Side-chain changes in a minibinder against a GST C-terminal domain

The surface covered by this binder was a largely helical stretch of a GST C-terminal domain-containing protein from Streptophytina. It ran from the target's N-terminal segment, across a mixture of hydrophobic and charged side chains, to a cluster of aromatic rings and a polar loop. The binder, 64 residues in three helices, lay against it mainly through its first two helices.

Target sequence: MLIHDFNDLASEDSPDLAPAALQKQIDEINGWVTPDINSGVYRCGFATSQDIYNEACTKLYAALDRVEKILAKQRFLVGNTFTEADIRLFVSLIRFDEVYVVLYKTNKKLLREYLNILGYMKDVYQIPKMALAVDMYHIKKFYFMSQLSLNPHGIIPLGTEINYSGPHDRATRFR

Starting binder: MSFFELVYDILIDPDADNARFQVAYFKKVRGMSDEEAIRQLRYELEQGAGDHQEDIEEIIRKVQ

A model of the two together, with the target as the first chain:
């Protein structure tokens, strides 16, 4: 998925994704999510030794476990307010089970095995226009055909077509 | 910063970060020079995202 598909979200009622009152909390969340999750999957996939991979994968899942605990107690990463911290995390979560597990060997646990992360992925996916910004065909084509060192024949896995449009209870659970 | 600029940065930053890992791989594992690694990166990005040249150029700009 590339940036131009996100224009519909940007052109409608644009929420304040970085409220000044929440900036410190957003920065704290991004401070570990960015290195341990967003970049952590690449560190797993491009690891050139078992020790590097083991360390990266361990840190990645420690961070995912931390996310799971946060999402058990509040709707989003910063309380019950949707912020840019949620978008940063979501871009990695939406790719995880279909792309990262296969391409980067992040297979310790599937994200759909996390109760609160799975519900959160459905919650964010169902924010108006967000589903239009997720194009799994182009996401998979980009990842599997643009990284020939990891996938030299450009083969795109069939995958399981995960349904993020299904029901969740997070809007009512975290009023 | 505008809403569109913030969302664009959030979406493009992971792709640029991924590309930095690819460049490091080309240089350290395949022995490429900086110039060779950028040429290889562009070639490979075009295989999967050739219809999105503006994003490819932004990724390459951020890697350099």

All structures and effects on binding were computed, and none was tested by experiment. Each variant was built from, and compared with, the best design up to that point, called the working design.

1. F4L with L11T was predicted to bind better. In the first helix, Phe4 had rested on the target's Ala10, whereas Leu4 reached its Leu9, Leu132 and Ala133. Position 11 exchanged the target's Ile3 and Phe6 for Val91, and the binder's Phe3 moved onto the target's Phe82 and Lys129. The smaller side chains may have let the helix settle differently, though their contributions could not be separated. Both changes were kept.

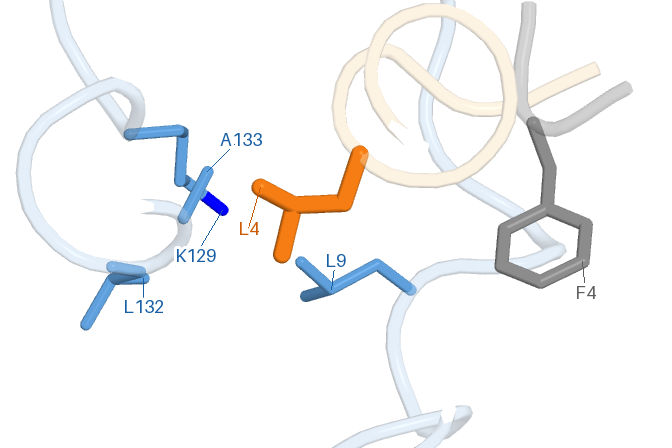
F4L near the target's Leu9, Leu132 and Ala133, with the old binder laid onto the new pose, the old side chain gray, the new one orange and target residues blue. In every panel, a dashed line is a polar contact in that particular model; the text counts only contacts that most of the models share.

2. With V7I and T11I, computed binding went down sharply. Ile7 met the same target residues as Val7 had: Ile87, Met130 and Ala133. Ile11 only grazed the target's Val91 and Arg95, while the binder's Leu4 lost the target's Leu9 and Ala133. The added bulk perhaps unseated the helix.

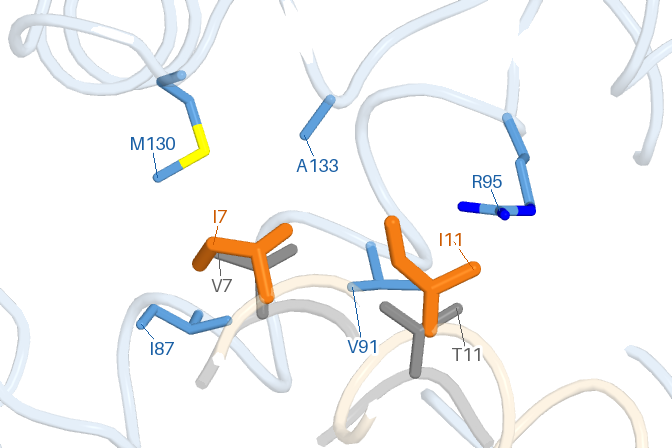
V7I and T11I with the target's Ile87, Val91, Arg95 and Met130.

3. Q47N with H52A ranked far worse. Gln47, in the second helix, had made only glancing contact with the target, while His52, in the following loop, had leaned on the target's Leu2. The variant could not be placed on the target with confidence, so its contacts offered no explanation.

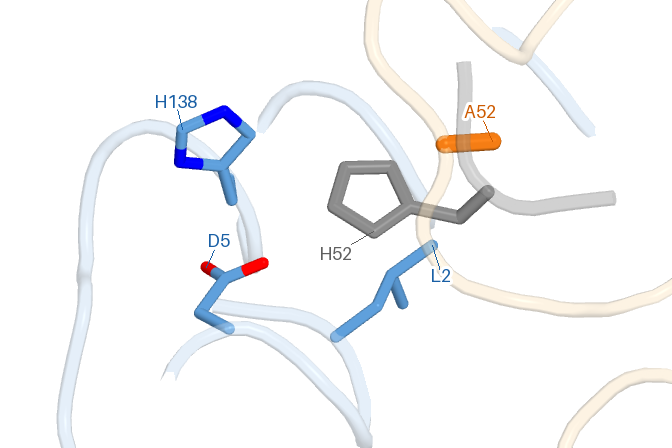
H52A laid onto the earlier design's pose, near the target's Leu2, Asp5 and His138.

4. D15E alone was computed to be strongly unfavorable. Asp15, in the first helix, had brushed the target's Tyr42, Phe142 and Tyr143. The longer glutamate formed a salt bridge with the target's Arg95 and touched its Phe142, but the binder shifted, and its Phe3, Leu4 and Ile10 each lost a contact. The ion pair apparently did not repay that disturbance.

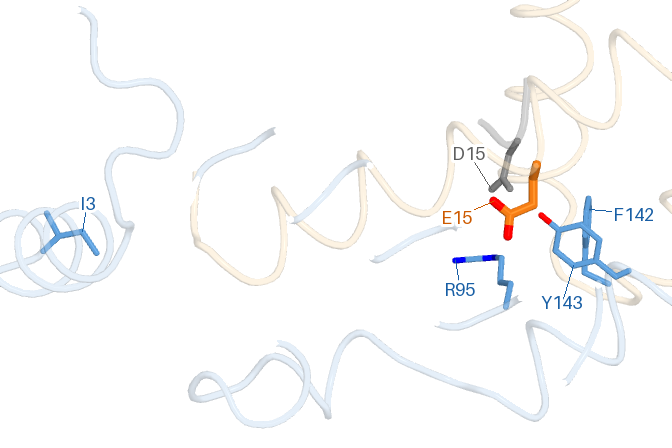
D15E with the target's Arg95, Phe142 and Tyr143.

5. Predicted affinity increased with L6K and H52F. Like Leu6, Lys6 lay against the target's Leu17, but it also hydrogen-bonded to the target's Ser14 and Pro15 backbone. Lysine can offer both a hydrocarbon stem and a polar tip. Phe52 retained the contact with the target's Leu2 and added His138. Either change could have helped, and both entered the working design.

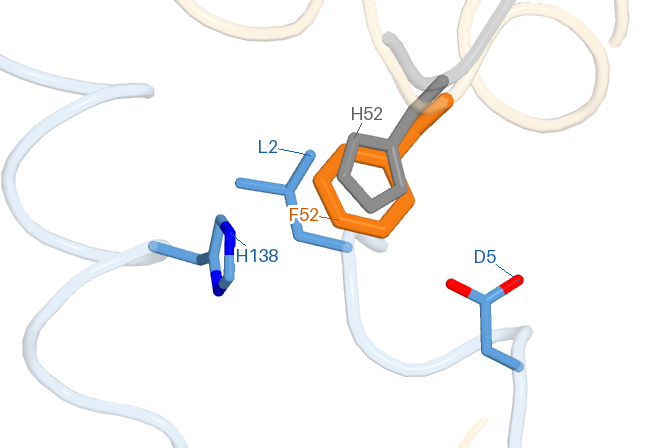
H52F with the target's Leu2, Asp5 and His138.

6. T11S with L45E was predicted to bind much worse. Lacking threonine's methyl group, Ser11 scarcely reached the target's Val91. In the second helix, Leu45 had covered the target's Phe142 and made a backbone hydrogen bond to its Ser146. Glu45 largely gave up the ring and lost that bond, and the backbones of the binder's Glu44 and Gly48 also released the same serine.

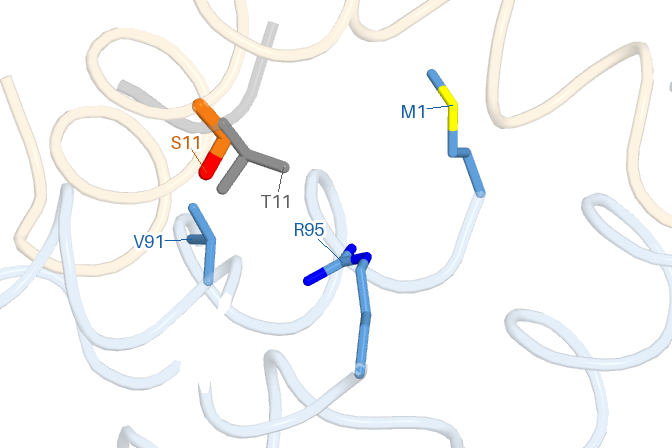
T11S with the target's Val91 and Arg95.

7. For K6P with V7A, predicted affinity decreased steeply. Lys6 had hydrogen-bonded to the target, and Val7 had sat against the target's Ile87 and Met130. Neither replacement held a lasting contact, and the binder moved. Proline, which cannot donate a backbone hydrogen bond, may have distorted the helix, while alanine may have been too short.

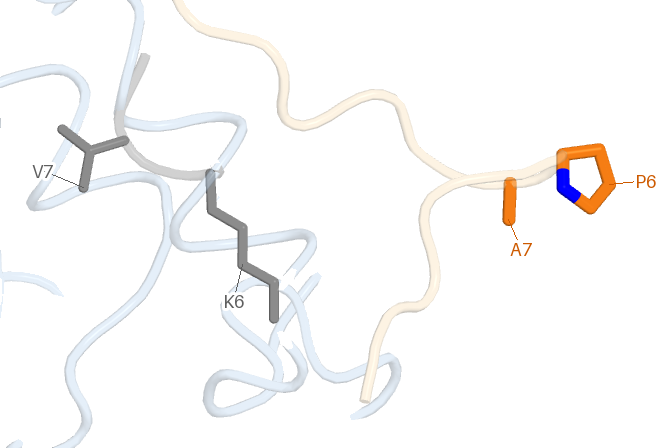
K6P and V7A, with the old binder laid onto the new pose and no target residue near enough to draw.

8. L4Y with E44D ranked much worse. Tyr4 kept the target's Phe6 and Lys129 but traded Leu132 and Ala133 for Leu9 and Ala10. In the second helix, Glu44 had hydrogen-bonded to the target's Ser146 and Leu148 backbone; the shorter Asp44 still touched that leucine but made neither bond. Both ends of the interface were disturbed, so the cost could not be assigned.

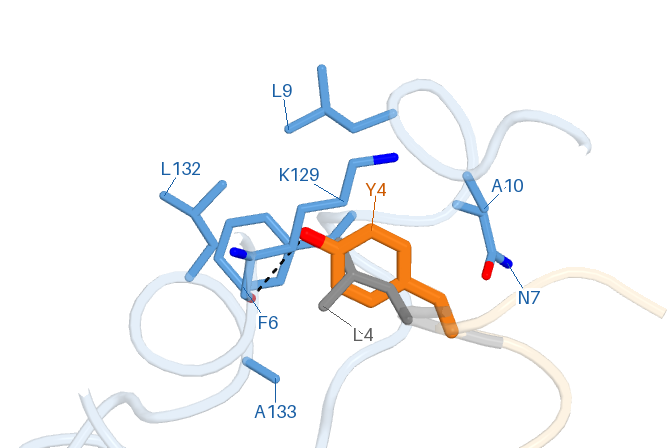
L4Y with the target's Phe6, Leu9, Ala10 and Lys129.

9. Computed binding went far down with K6L and N18I. Leu6 gained the target's Glu84 and Ile87 but lost lysine's hydrogen bonds. Midway along the first helix, Asn18 had hydrogen-bonded to the target's Tyr104 and Gln147. Ile18 lay against the target's Tyr42, Tyr143 and Gln147, with no amide to offer. The extra hydrophobic contact seemed a poor exchange for the polar bonds.

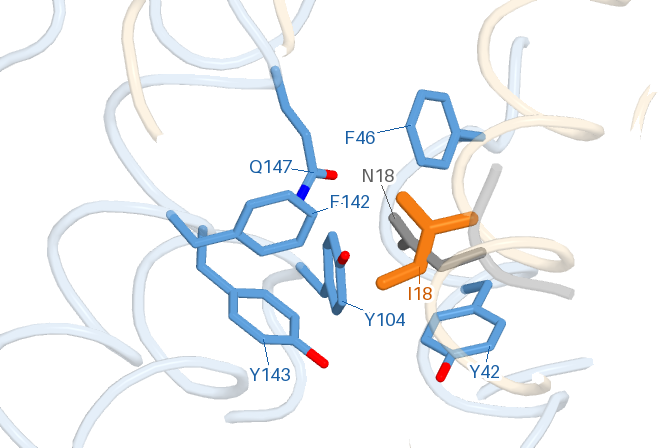
N18I with the target's Tyr42, Tyr104, Tyr143 and Gln147.

10. L45V on its own was predicted to bind worse. Valine still touched the target's Phe142, but the binder's positions 44 and 45 both lost their backbone hydrogen bonds to the target's Ser146. A short side chain branched near the backbone probably altered how the second helix sat.

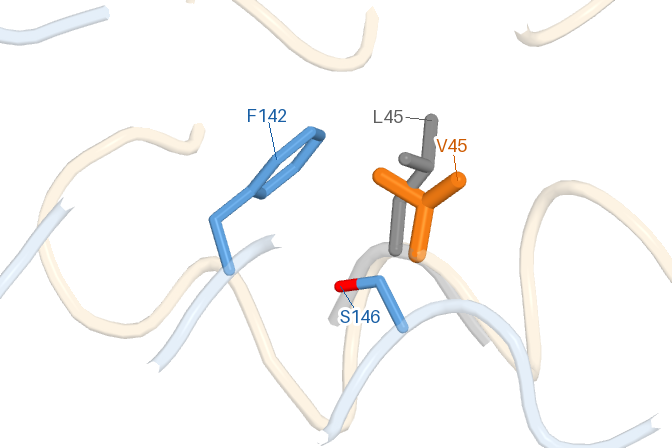
L45V with the target's Phe142 and Ser146.

11. V7M with Q47F was computed to be highly unfavorable. Met7 kept the target's Ile87 but swapped Met130 for Phe6, and Phe47 settled against the target's Met145 and Leu148, which glutamine had only skimmed. Meanwhile the binder's Met1 lost its backbone bond to the target's Ser14, and its Phe3 left the target's Phe82 and Lys129. That loosening may have outweighed the new contacts.

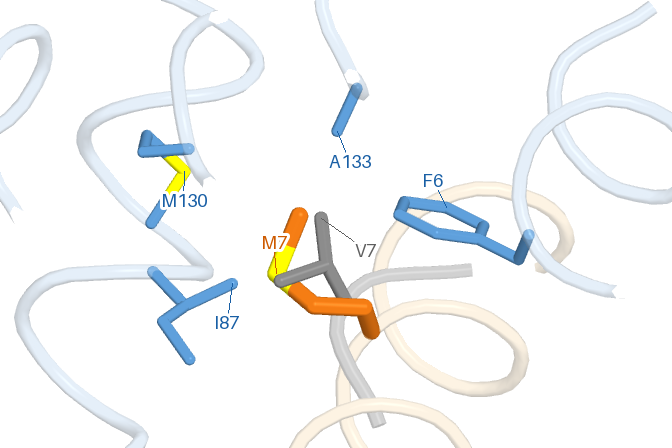
V7M with the target's Phe6, Ile87 and Met130.

12. Predicted affinity decreased greatly with F21L and Y25T, both late in the first helix. Phe21 had spanned the target's Tyr42, Arg43 and Phe46, whereas Leu21 reached only the tyrosine. Thr25 kept the target's Phe46 and gained Tyr42, but lost the contact Tyr25 had made with its Ser149. Broad rings probably covered this aromatic surface better, although neither change was tried alone.

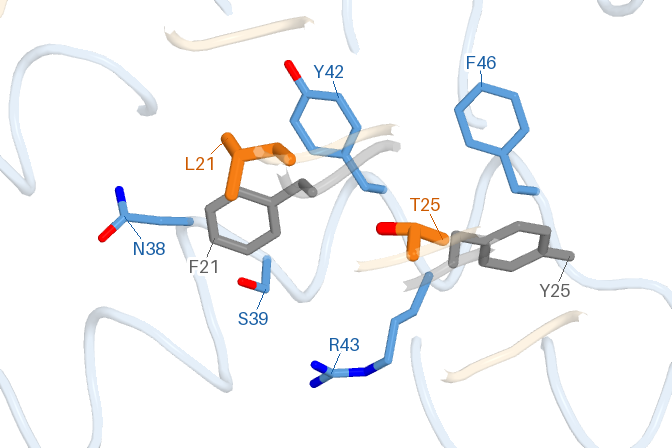
F21L and Y25T near the target's Tyr42, Arg43 and Phe46, with the old binder laid onto the new pose.

13. M1E with N18S ranked worse. The binder's first residue kept its bond to the target's Ser14, which ran through the backbone. Ser18 stayed against the target's Tyr42 but lost the hydrogen bonds to its Tyr104 and Gln147. As with isoleucine earlier, this suggested that asparagine supplied the polar group and reach that the site favored.

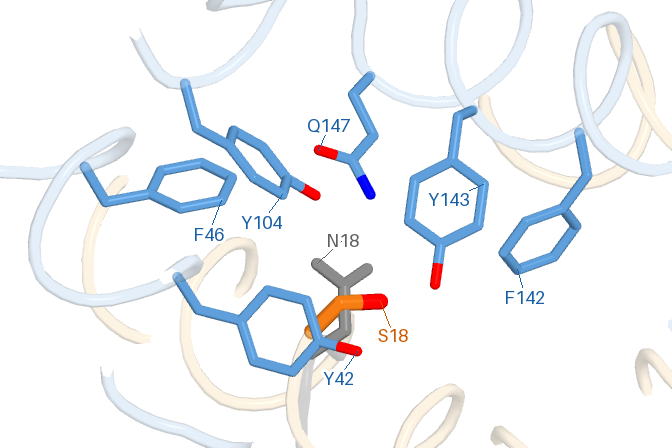
N18S with the target's Tyr42, Tyr104 and Gln147.

14. With A49V, computed binding went down. Ala49, in the second helix, had lightly touched the target's Leu2, Phe142 and Ser146, and valine made firmer contact with the target's Lys141 and Phe142. The contacts did not explain the decline, though valine's weaker preference for helices might have contributed.

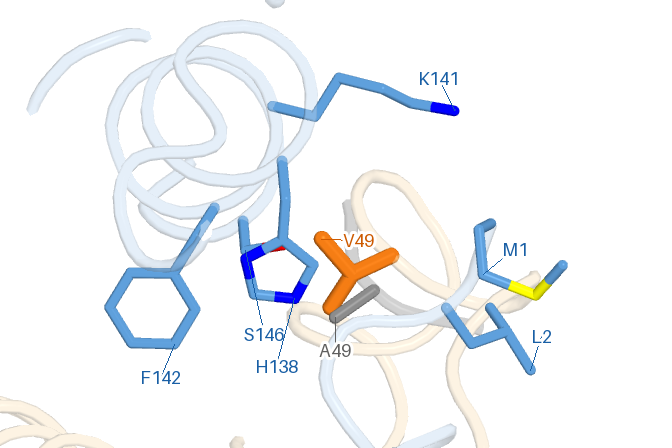
A49V with the target's Leu2, Lys141, Phe142 and Ser146.

15. D15E with F52E was predicted to bind worse. Glu15 again formed a salt bridge with the target's Arg95, and again the variant did not benefit overall. Glu52 hardly reached the target's Leu2 and lost its His138, both of which phenylalanine had covered. Since D15E had been unfavorable alone, the role of position 52 remained uncertain.

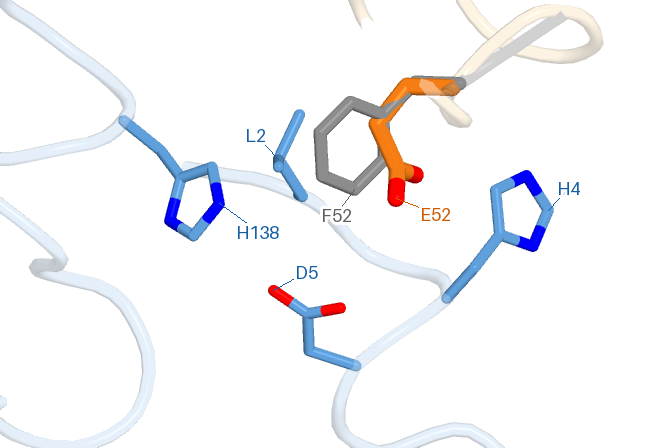
F52E with the target's Leu2, Asp5 and His138.

16. D17N with Q47T ranked far worse. Asn17, in the first helix, preserved aspartate's hydrogen bond to the target's Ser39 but lost contact with its Tyr42, and the binder's Asn18 released the target's Gln147. Position 47 remained marginal. These modest differences did not readily account for so large a drop.

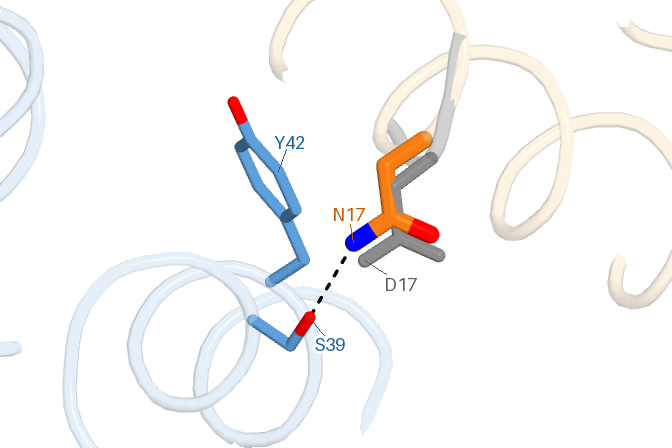
D17N with the target's Ser39 and Tyr42.

17. P14L alone was computed to be favorable. Pro14, in the first helix, had contributed only a backbone hydrogen bond to the target's Tyr42. Leu14 kept it and nestled among the target's Asn38, Tyr42, Val91 and Arg95. Leucine probably filled unused space, and may also have steadied the helix. The gain came even though the binder's Lys6 lost its hydrogen bonds to the target's Ser14 and Pro15. The change was carried forward.

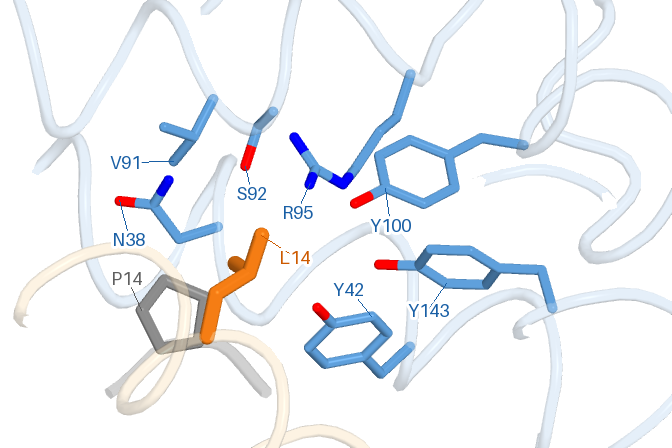
P14L with the target's Asn38, Tyr42, Val91 and Arg95.

18. Y8R with F52R left predicted affinity essentially unchanged. Tyr8, in the first helix, had touched the target's Ile3, while Arg8 found no consistent partner. Arg52 gave up the target's Leu2 and His138 and merely brushed its Phe142. Neither binder ring therefore appeared indispensable, for reasons the contacts left unclear. The working design stayed as it was.

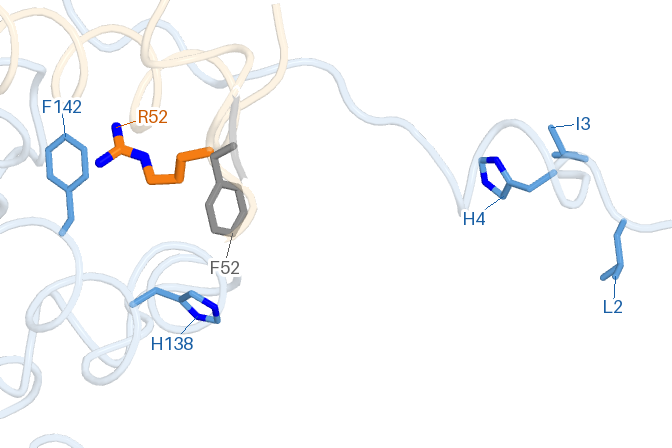
F52R with the target's Leu2, His138 and Phe142.

19. F3L with L45R ranked about the same. Leu3 kept the target's Phe82 and Met130 but lost Lys129. Arg45 preserved both the contact with the target's Phe142 and the backbone bond to its Ser146, unlike glutamate or valine before it. Arginine's long hydrocarbon stem plausibly stood in for leucine. Neither change was adopted.

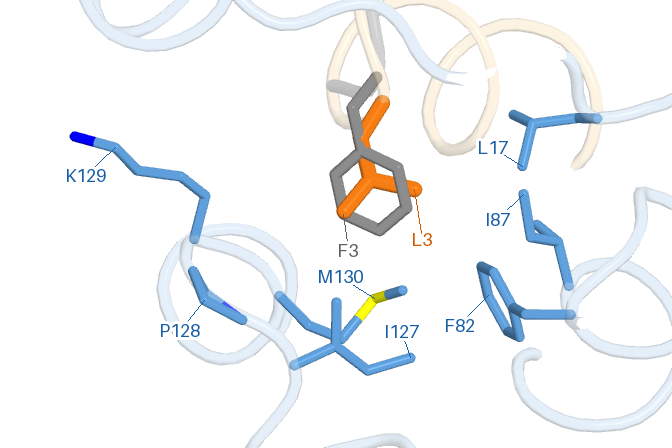
F3L with the target's Phe82, Lys129 and Met130.

The best design overall was variant 17, carrying F4L, L6K, L11T, P14L and H52F. It was predicted to bind far better than the starting binder, and its interface was modelled with confidence.

Final binder: MSFLEKVYDITIDLDADNARFQVAYFKKVRGMSDEEAIRQLRYELEQGAGDFQEDIEEIIRKVQ

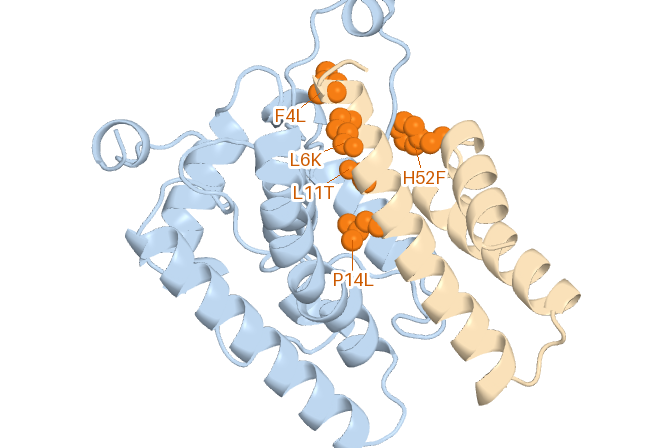
The final complex, with the target pale blue, the binder pale orange and the side chains that differ from the start as orange spheres.

The predictions favored a first helix with well-fitted hydrophobic side chains: phenylalanine or leucine at binder position 3 against the target's Phe82 and Met130, leucine at 4 near its Leu132, and valine at 7 on its Ile87. Leucine at 14, between the target's Tyr42 and Val91, was the one improvement isolated as a single change. Lysine at 6, finally paired with the target's Glu84, and a small threonine at 11 were favored only in combinations.

Farther along, the predictions favored Asp17 and Asn18 on the binder for hydrogen bonds to the target's Ser39, Tyr104 and Gln147, and aromatic rings at 21 and 25 over the target's Phe46. On the second helix, they favored glutamate at 44, leucine or arginine at 45 and alanine at 49, with the backbone bonds to the target's Ser146 intact. Positions 8 and 52 tolerated arginine together.

The clearest changes to avoid were glutamate at binder position 15 and valine at 45 or 49, each computed to be unfavorable alone. Proline at 6 and replacements at 7, 18 or 47 also fared poorly, though always alongside another change. Overall, the predictions favored filling available space while preserving the seating of the helices and the hydrogen bonds at binder positions 18, 44 and 45.